# Reshaping a nanobody against a VOC family protein

A phenylalanine on a beta strand offered an aromatic surface amid the charged side chains of this site on a VOC family protein from Amycolatopsis. All structures and binding effects described here came from computation, not experiment.

Target sequence: MARLRDVVFDCRHPASLARFRAAALDGYEVAPYDEEELDRLRSLGFSGPEDDPSVLVEAASGPRLFFNQDLTGDSVERLVALGARVLADPEGNEFCLVIP

Starting nanobody: QVQLVESGGGLVQAGGSLRLSCAVSGRTSYIQAEGWFRQAPGKEREFVATINTYNGAALYADSVKGRFTISRDTAKNMVFLQMNSLKIEDTALYYCAVQDIFNRGYPSTDGGMDYWGQGTQVTVSS

Numbering is sequential along each chain, and residues are the nanobody's unless assigned to the target. Each mutant was built on and compared with the reference, the best design so far.

## Thr53 to Val, Tyr54 to Phe, Gln99 to Lys

In CDR2, Tyr54 rested on target Pro53 and Thr53 had no steady partner, while CDR3's Gln99 grazed a target helix. The swaps were computed to be unfavorable. No reliable pose emerged to explain why.

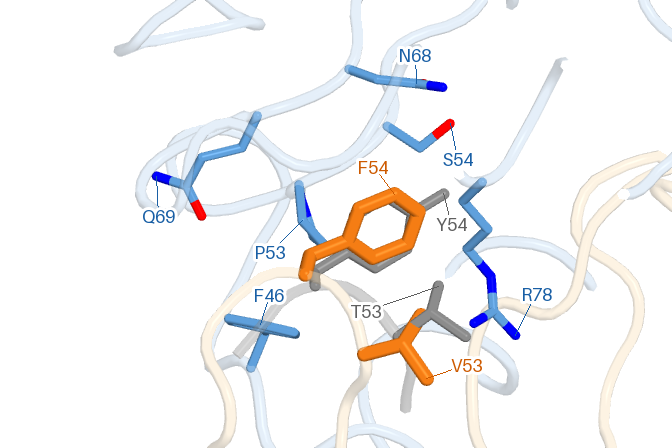
Tyr54 to Phe and Thr53 to Val near target Phe46 and Pro53, with old side chains gray, new ones orange and target residues blue. The close-ups each come from a single predicted structure, whose polar contacts are dashed; the description keeps to bonds found in a majority of the models.

## Ile31 to Thr, Asn52 to Glu, Ile101 to Pro

Asn52 hydrogen-bonded to the backbone of target Leu44, Ile101 lay against target Phe66, and Ile31 lacked a lasting contact. This mutant was expected to reduce affinity greatly and could not be placed confidently. Glutamate may have broken the hydrogen bond, or proline distorted CDR3.

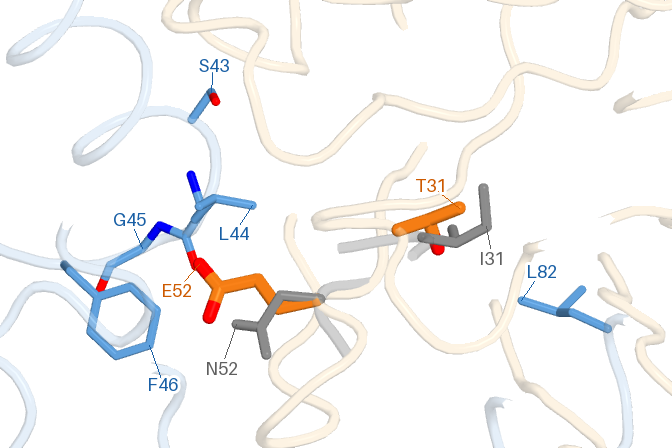
Asn52 to Glu and Ile31 to Thr, overlaid on the reference pose, with target Leu44 and Leu82.

## Arg27 to Asn, Tyr54 to Trp, Arg104 to Tyr

Arg104 in CDR3 formed a salt bridge with target Glu37 and hydrogen-bonded to target Ser54. Tyr54 met target Pro53, and Arg27 skimmed the surface. The combination was computed to be strongly unfavorable. Its pose was uncertain, but losing the salt bridge plausibly contributed.

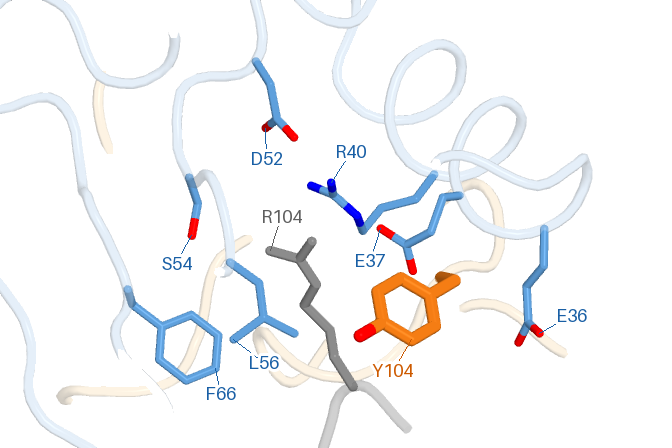
Arg104 to Tyr, overlaid on the reference pose, near target Glu37 and Ser54.

## Tyr30 to Pro, Tyr54 to His, Ile101 to Val

Tyr30 in CDR1 covered target Val8 and Leu79, while Tyr54 and Ile101 met target Pro53 and Phe66, respectively. These swaps were expected to reduce affinity sharply. No dependable pose resulted, perhaps because the smaller side chains buried too little surface.

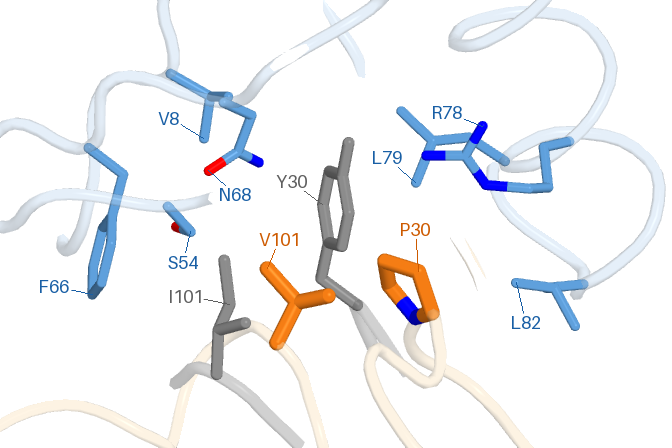
Tyr30 to Pro and Ile101 to Val near target Val8, Phe66 and Leu79.

## Gln32 to Glu

Gln32 in CDR1 leaned on target Leu44. The swap was computed to be favorable and entered the reference. Glu32 kept that contact and gained a salt bridge with target Arg40, suggesting a benefit from adding complementary charge without changing shape.

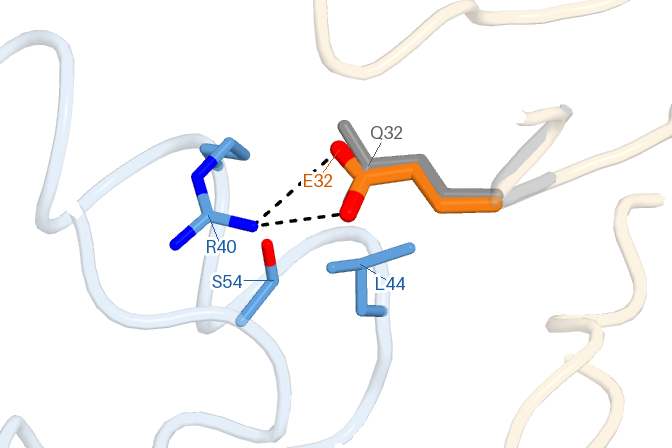
Gln32 to Glu beside target Arg40 and Leu44.

## Thr53 to Ile, Tyr54 to Asp, Asn55 to Gly, Ile101 to Thr

Tyr54 now lay against target Phe46 and Pro53, and Ile101 against target Phe66; Thr53 and Asn55 made glancing contacts. The mutant was computed to be highly unfavorable and had no convincing pose. Polar replacements probably suited those nonpolar rings poorly.

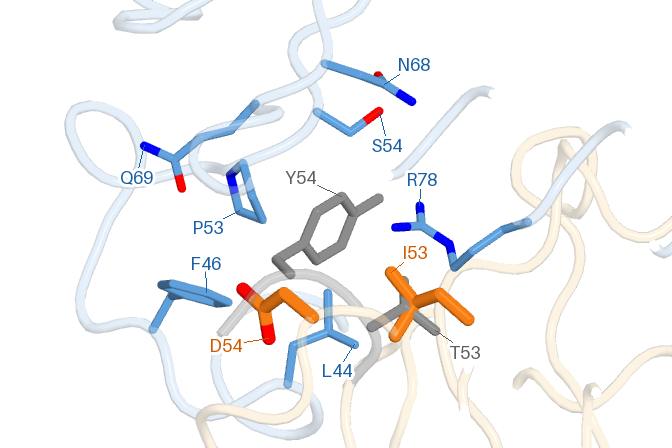
Tyr54 to Asp and Thr53 to Ile, overlaid on the reference pose, near target Phe46 and Pro53.

## Arg27 to Asp, Asn52 to Gly, Arg104 to Tyr, Tyr106 to Arg

Asn52 held the backbone of target Leu44 and Arg104 paired with target Glu37, whereas Arg27 and Tyr106 scarcely reached the target. Together the swaps were expected to reduce affinity severely. The pose was unresolved, and removing Arg104 was again one suspect among several.

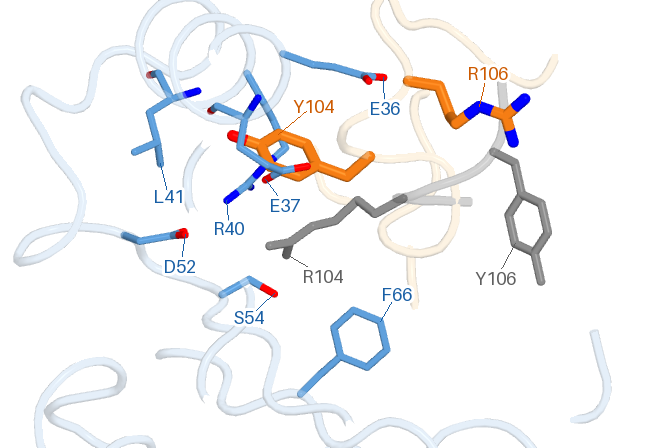
Arg104 to Tyr and Tyr106 to Arg, overlaid on the reference pose, near target Glu37 and Arg40.

## Ser29 to Asp, Asn52 to Ser, Tyr54 to Trp

Ser29 brushed target Leu79, Asn52 bonded to target Leu44, and Tyr54 covered target Phe46 and Pro53. Predicted affinity hardly changed, so the reference stayed. In a shifted pose, Asp29 formed a salt bridge with target Arg78, while Ser52 and Trp54 preserved the earlier contacts. Lost framework packing by Thr74 and Asn77 may have offset the gain.

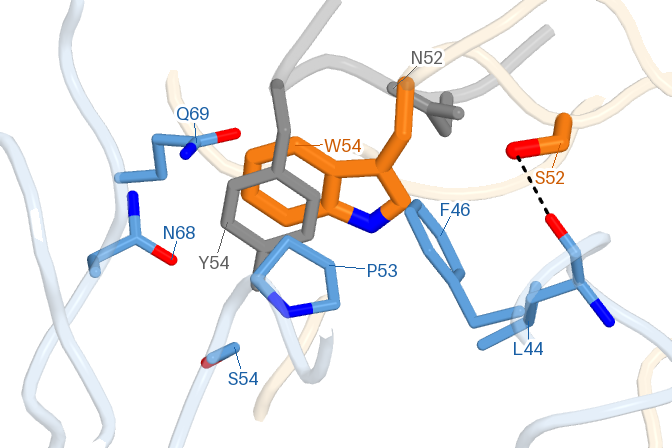
Tyr54 to Trp and Asn52 to Ser near target Leu44, Phe46 and Pro53.

## Tyr54 to Trp

Here only the ring facing target Phe46 and Pro53 changed. The swap was computed to be unfavorable. Trp54 additionally reached target Ser54 and Asn68, but Tyr30 lost its packing against target Val8. Extra bulk may have disturbed the fit elsewhere in this pose.

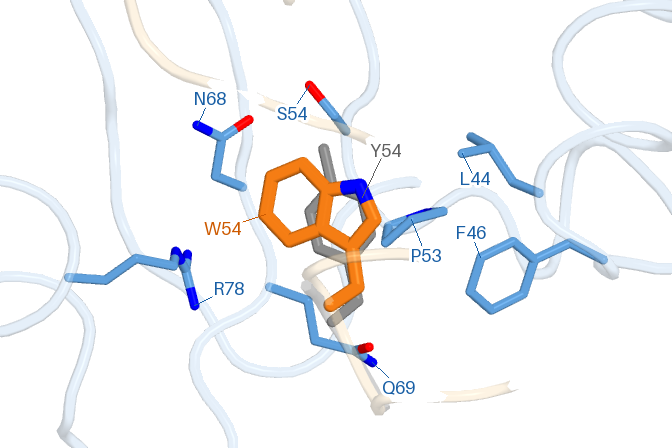
Tyr54 to Trp among target Phe46, Pro53, Ser54 and Asn68.

## Ser29 to Val, Tyr30 to Leu, Ile31 to Leu, Ile101 to Val

Tyr30 contacted target Val8, Asn68 and Leu79, Ile101 met target Phe66, and Ser29 and Ile31 were peripheral. The mutant was computed to be about neutral and was not kept. Leu30 still reached target Val8 and Leu79, and Val101 target Phe66, so smaller hydrophobic groups apparently sufficed.

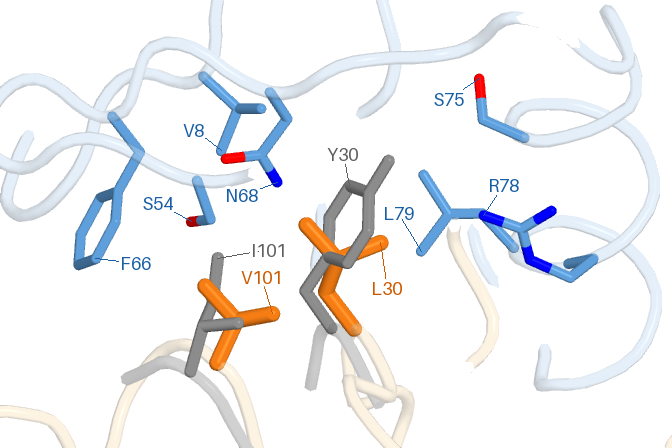
Tyr30 to Leu and Ile101 to Val with target Val8, Phe66 and Leu79.

## Ser29 to Asp, Asn52 to Ser, Tyr106 to Leu, Ser108 to Tyr

Asn52 bonded to target Leu44, Ser29 grazed target Leu79, Tyr106 grazed target Glu36, and Ser108 had no steady partner. Expected to enhance affinity, this mutant became the reference.

The pose shifted, Asp29 paired with target Arg78, and Ser52 retained the backbone hydrogen bond. Leu106 settled against target Glu36, Asp39 and Arg40, while Tyr108 hydrogen-bonded to target Asp39. Fuller coverage of that helix probably helped, although no swap was isolated.

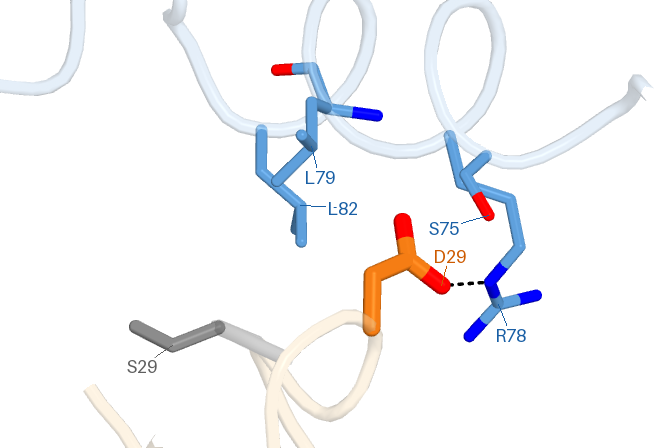
Ser29 to Asp near target Arg78 and Leu79, with the old binder overlaid on the new pose.

## Gly26 to Asn, Leu59 to Gly, Ile101 to Leu, Tyr108 to Asp

Leu59 touched target Ser43, Ile101 target Ser54 and Phe66, and Tyr108 target Asp39; Gly26 was marginal. The swaps were computed to be very unfavorable. Leu101 kept its partners, but Gly59 lost contact and Asp108 sat near target Glu36. Charge repulsion and lost packing were likely costs.

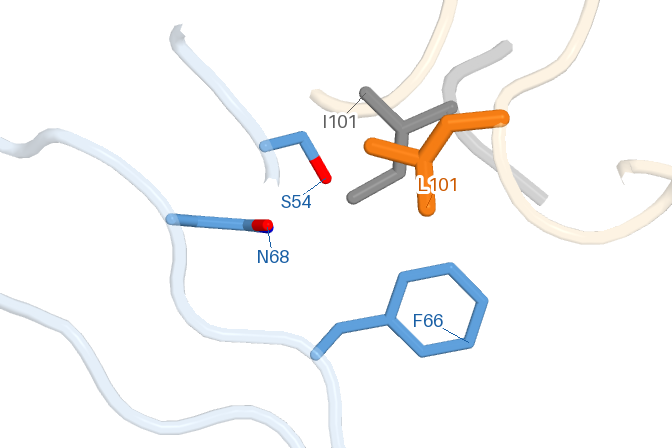
Ile101 to Leu beside target Ser54 and Phe66.

## Tyr30 to Trp, Glu32 to Phe, Tyr54 to Val, Phe102 to Trp

Tyr30 and CDR3's Phe102 shared target Val8, Glu32 paired with target Arg40, and Tyr54 covered target Phe46 and Pro53. This set was expected to reduce affinity greatly. With no trustworthy pose, crowding by the tryptophans and loss of the salt bridge remained conjectures.

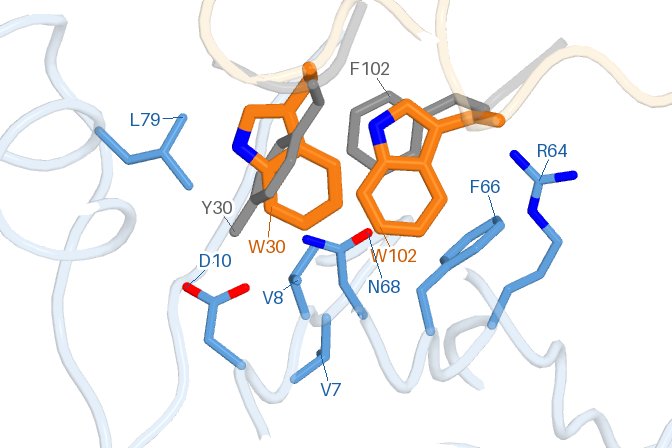
Tyr30 to Trp and Phe102 to Trp, overlaid on the reference pose, near target Val8 and Phe66.

## Ala58 to Thr

Ala58 in CDR2 made no stable contact. The swap was computed to be roughly neutral and was left behind. Leu59 slipped off target Ser43, but Thr58 itself remained unengaged, probably explaining the indifference.

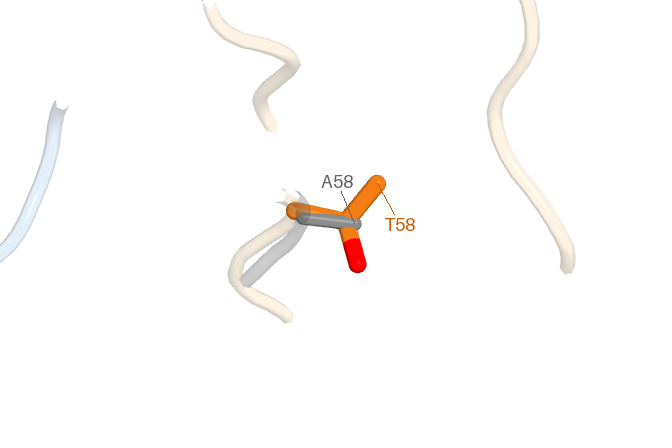
Ala58 to Thr, with no target residue close enough to draw.

## Ile31 to Thr, Tyr54 to Trp, Gln99 to Lys

Tyr54 rested on target Phe46 and Pro53, Gln99 brushed target Leu44, and Ile31 lacked a partner. The mutant was expected to enhance affinity and replaced the reference. Trp54 kept the same partners, while Thr31 and Lys99 had no steady ones, so contacts did not explain the gain. Tryptophan alone had been unfavorable earlier, suggesting that the shifted pose or accompanying swaps mattered.

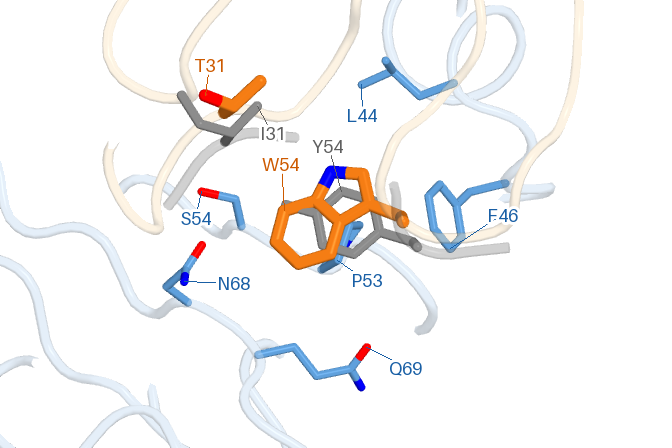
Tyr54 to Trp and Ile31 to Thr with target Phe46 and Pro53.

## Phe102 to Asp

Phe102 lay across target Asp6, Val8 and Phe66, its backbone hydrogen-bonded to target Arg64. This single swap was computed to be strongly unfavorable, leaving no credible pose. It probably removed a hydrophobic anchor while bringing negative charge toward target Asp6.

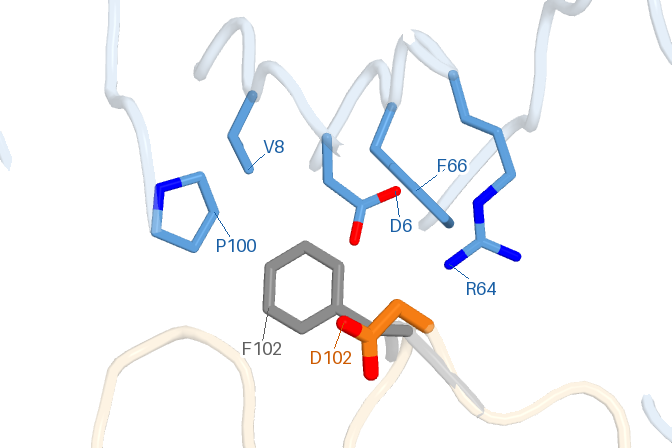
Phe102 to Asp, overlaid on the reference pose, near target Asp6, Val8 and Phe66.

## Asp29 to Gln, Ala57 to Thr, Leu106 to Phe, Pro107 to Ser

Asp29 paired with target Arg78, Ala57 skimmed target Leu44 and Gly45, and Leu106 and Pro107 lined the helix around target Arg40. Expected affinity was about unchanged, and the reference stood. Thr57 packed more closely and Ser107 hydrogen-bonded to target Asp39, perhaps balancing the lost salt bridge and diminished contacts at positions 106 and 108.

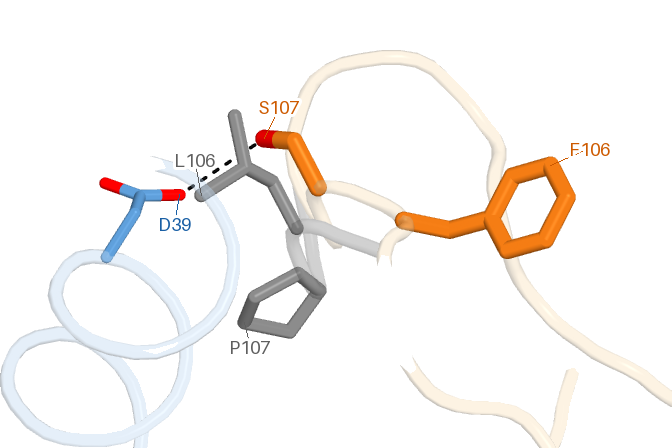
Pro107 to Ser and Leu106 to Phe near target Asp39, with the old binder overlaid on the new pose.

## Tyr108 to Lys

Tyr108 lay against target Asp39 and hydrogen-bonded to it. Replacing it was expected to reduce affinity. Despite its complementary charge, Lys108 found no steady partner, possibly because its flexible chain favored solvent.

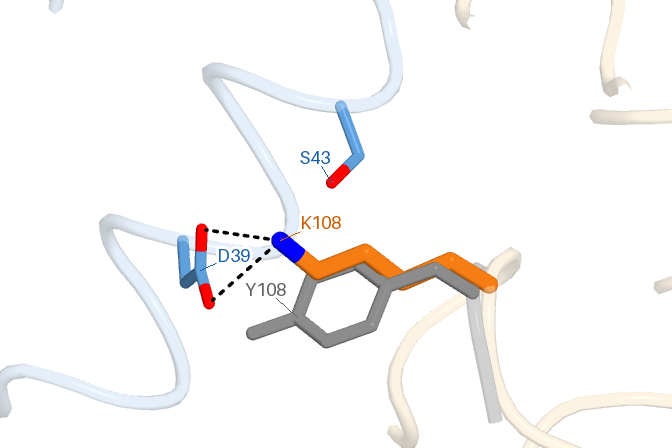
Tyr108 to Lys near target Asp39 and Ser43.

## The final design and what the target favored

The best design carried Ser29 to Asp, Ile31 to Thr, Gln32 to Glu, Asn52 to Ser, Tyr54 to Trp, Gln99 to Lys, Tyr106 to Leu and Ser108 to Tyr. Together they were expected to enhance affinity greatly over the start, with moderate confidence in the modelled interface.

Final nanobody: QVQLVESGGGLVQAGGSLRLSCAVSGRTDYTEAEGWFRQAPGKEREFVATISTWNGAALYADSVKGRFTISRDTAKNMVFLQMNSLKIEDTALYYCAVKDIFNRGLPYTDGGMDYWGQGTQVTVSS

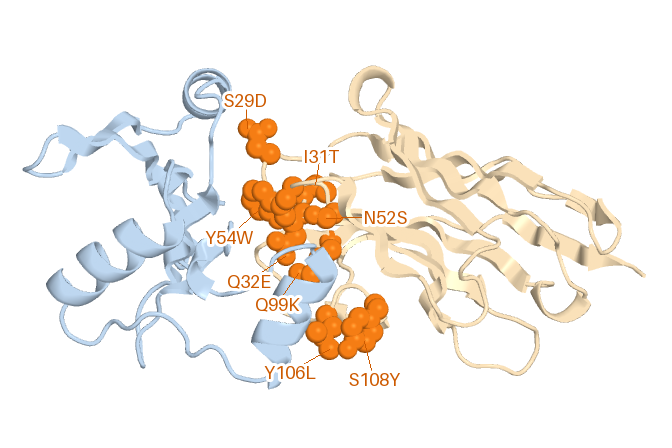
The final complex, with the target pale blue, the binder pale orange and changed side chains as orange spheres.

The predictions favored hydrophobic side chains at positions 30, 101 and 102 over the strands bearing target Val8 and Phe66, and an aromatic at 54 against target Phe46 and Pro53. Around these, Glu32, Arg104 and Asp29 matched the charges of target Arg40, Glu37 and Arg78, respectively, though only Glu32 was tested alone. A small hydrogen-bond donor at 52 suited the backbone of target Leu44, while Leu106, Pro107 and Tyr108 covered the helix around target Asp39.

The predictions disfavored aspartate at 102, lysine at 108, and combinations that removed Arg104, put polar groups on the nonpolar patches or set an acid beside target Glu36. Extra bulk at 54 was favored only in company with other swaps.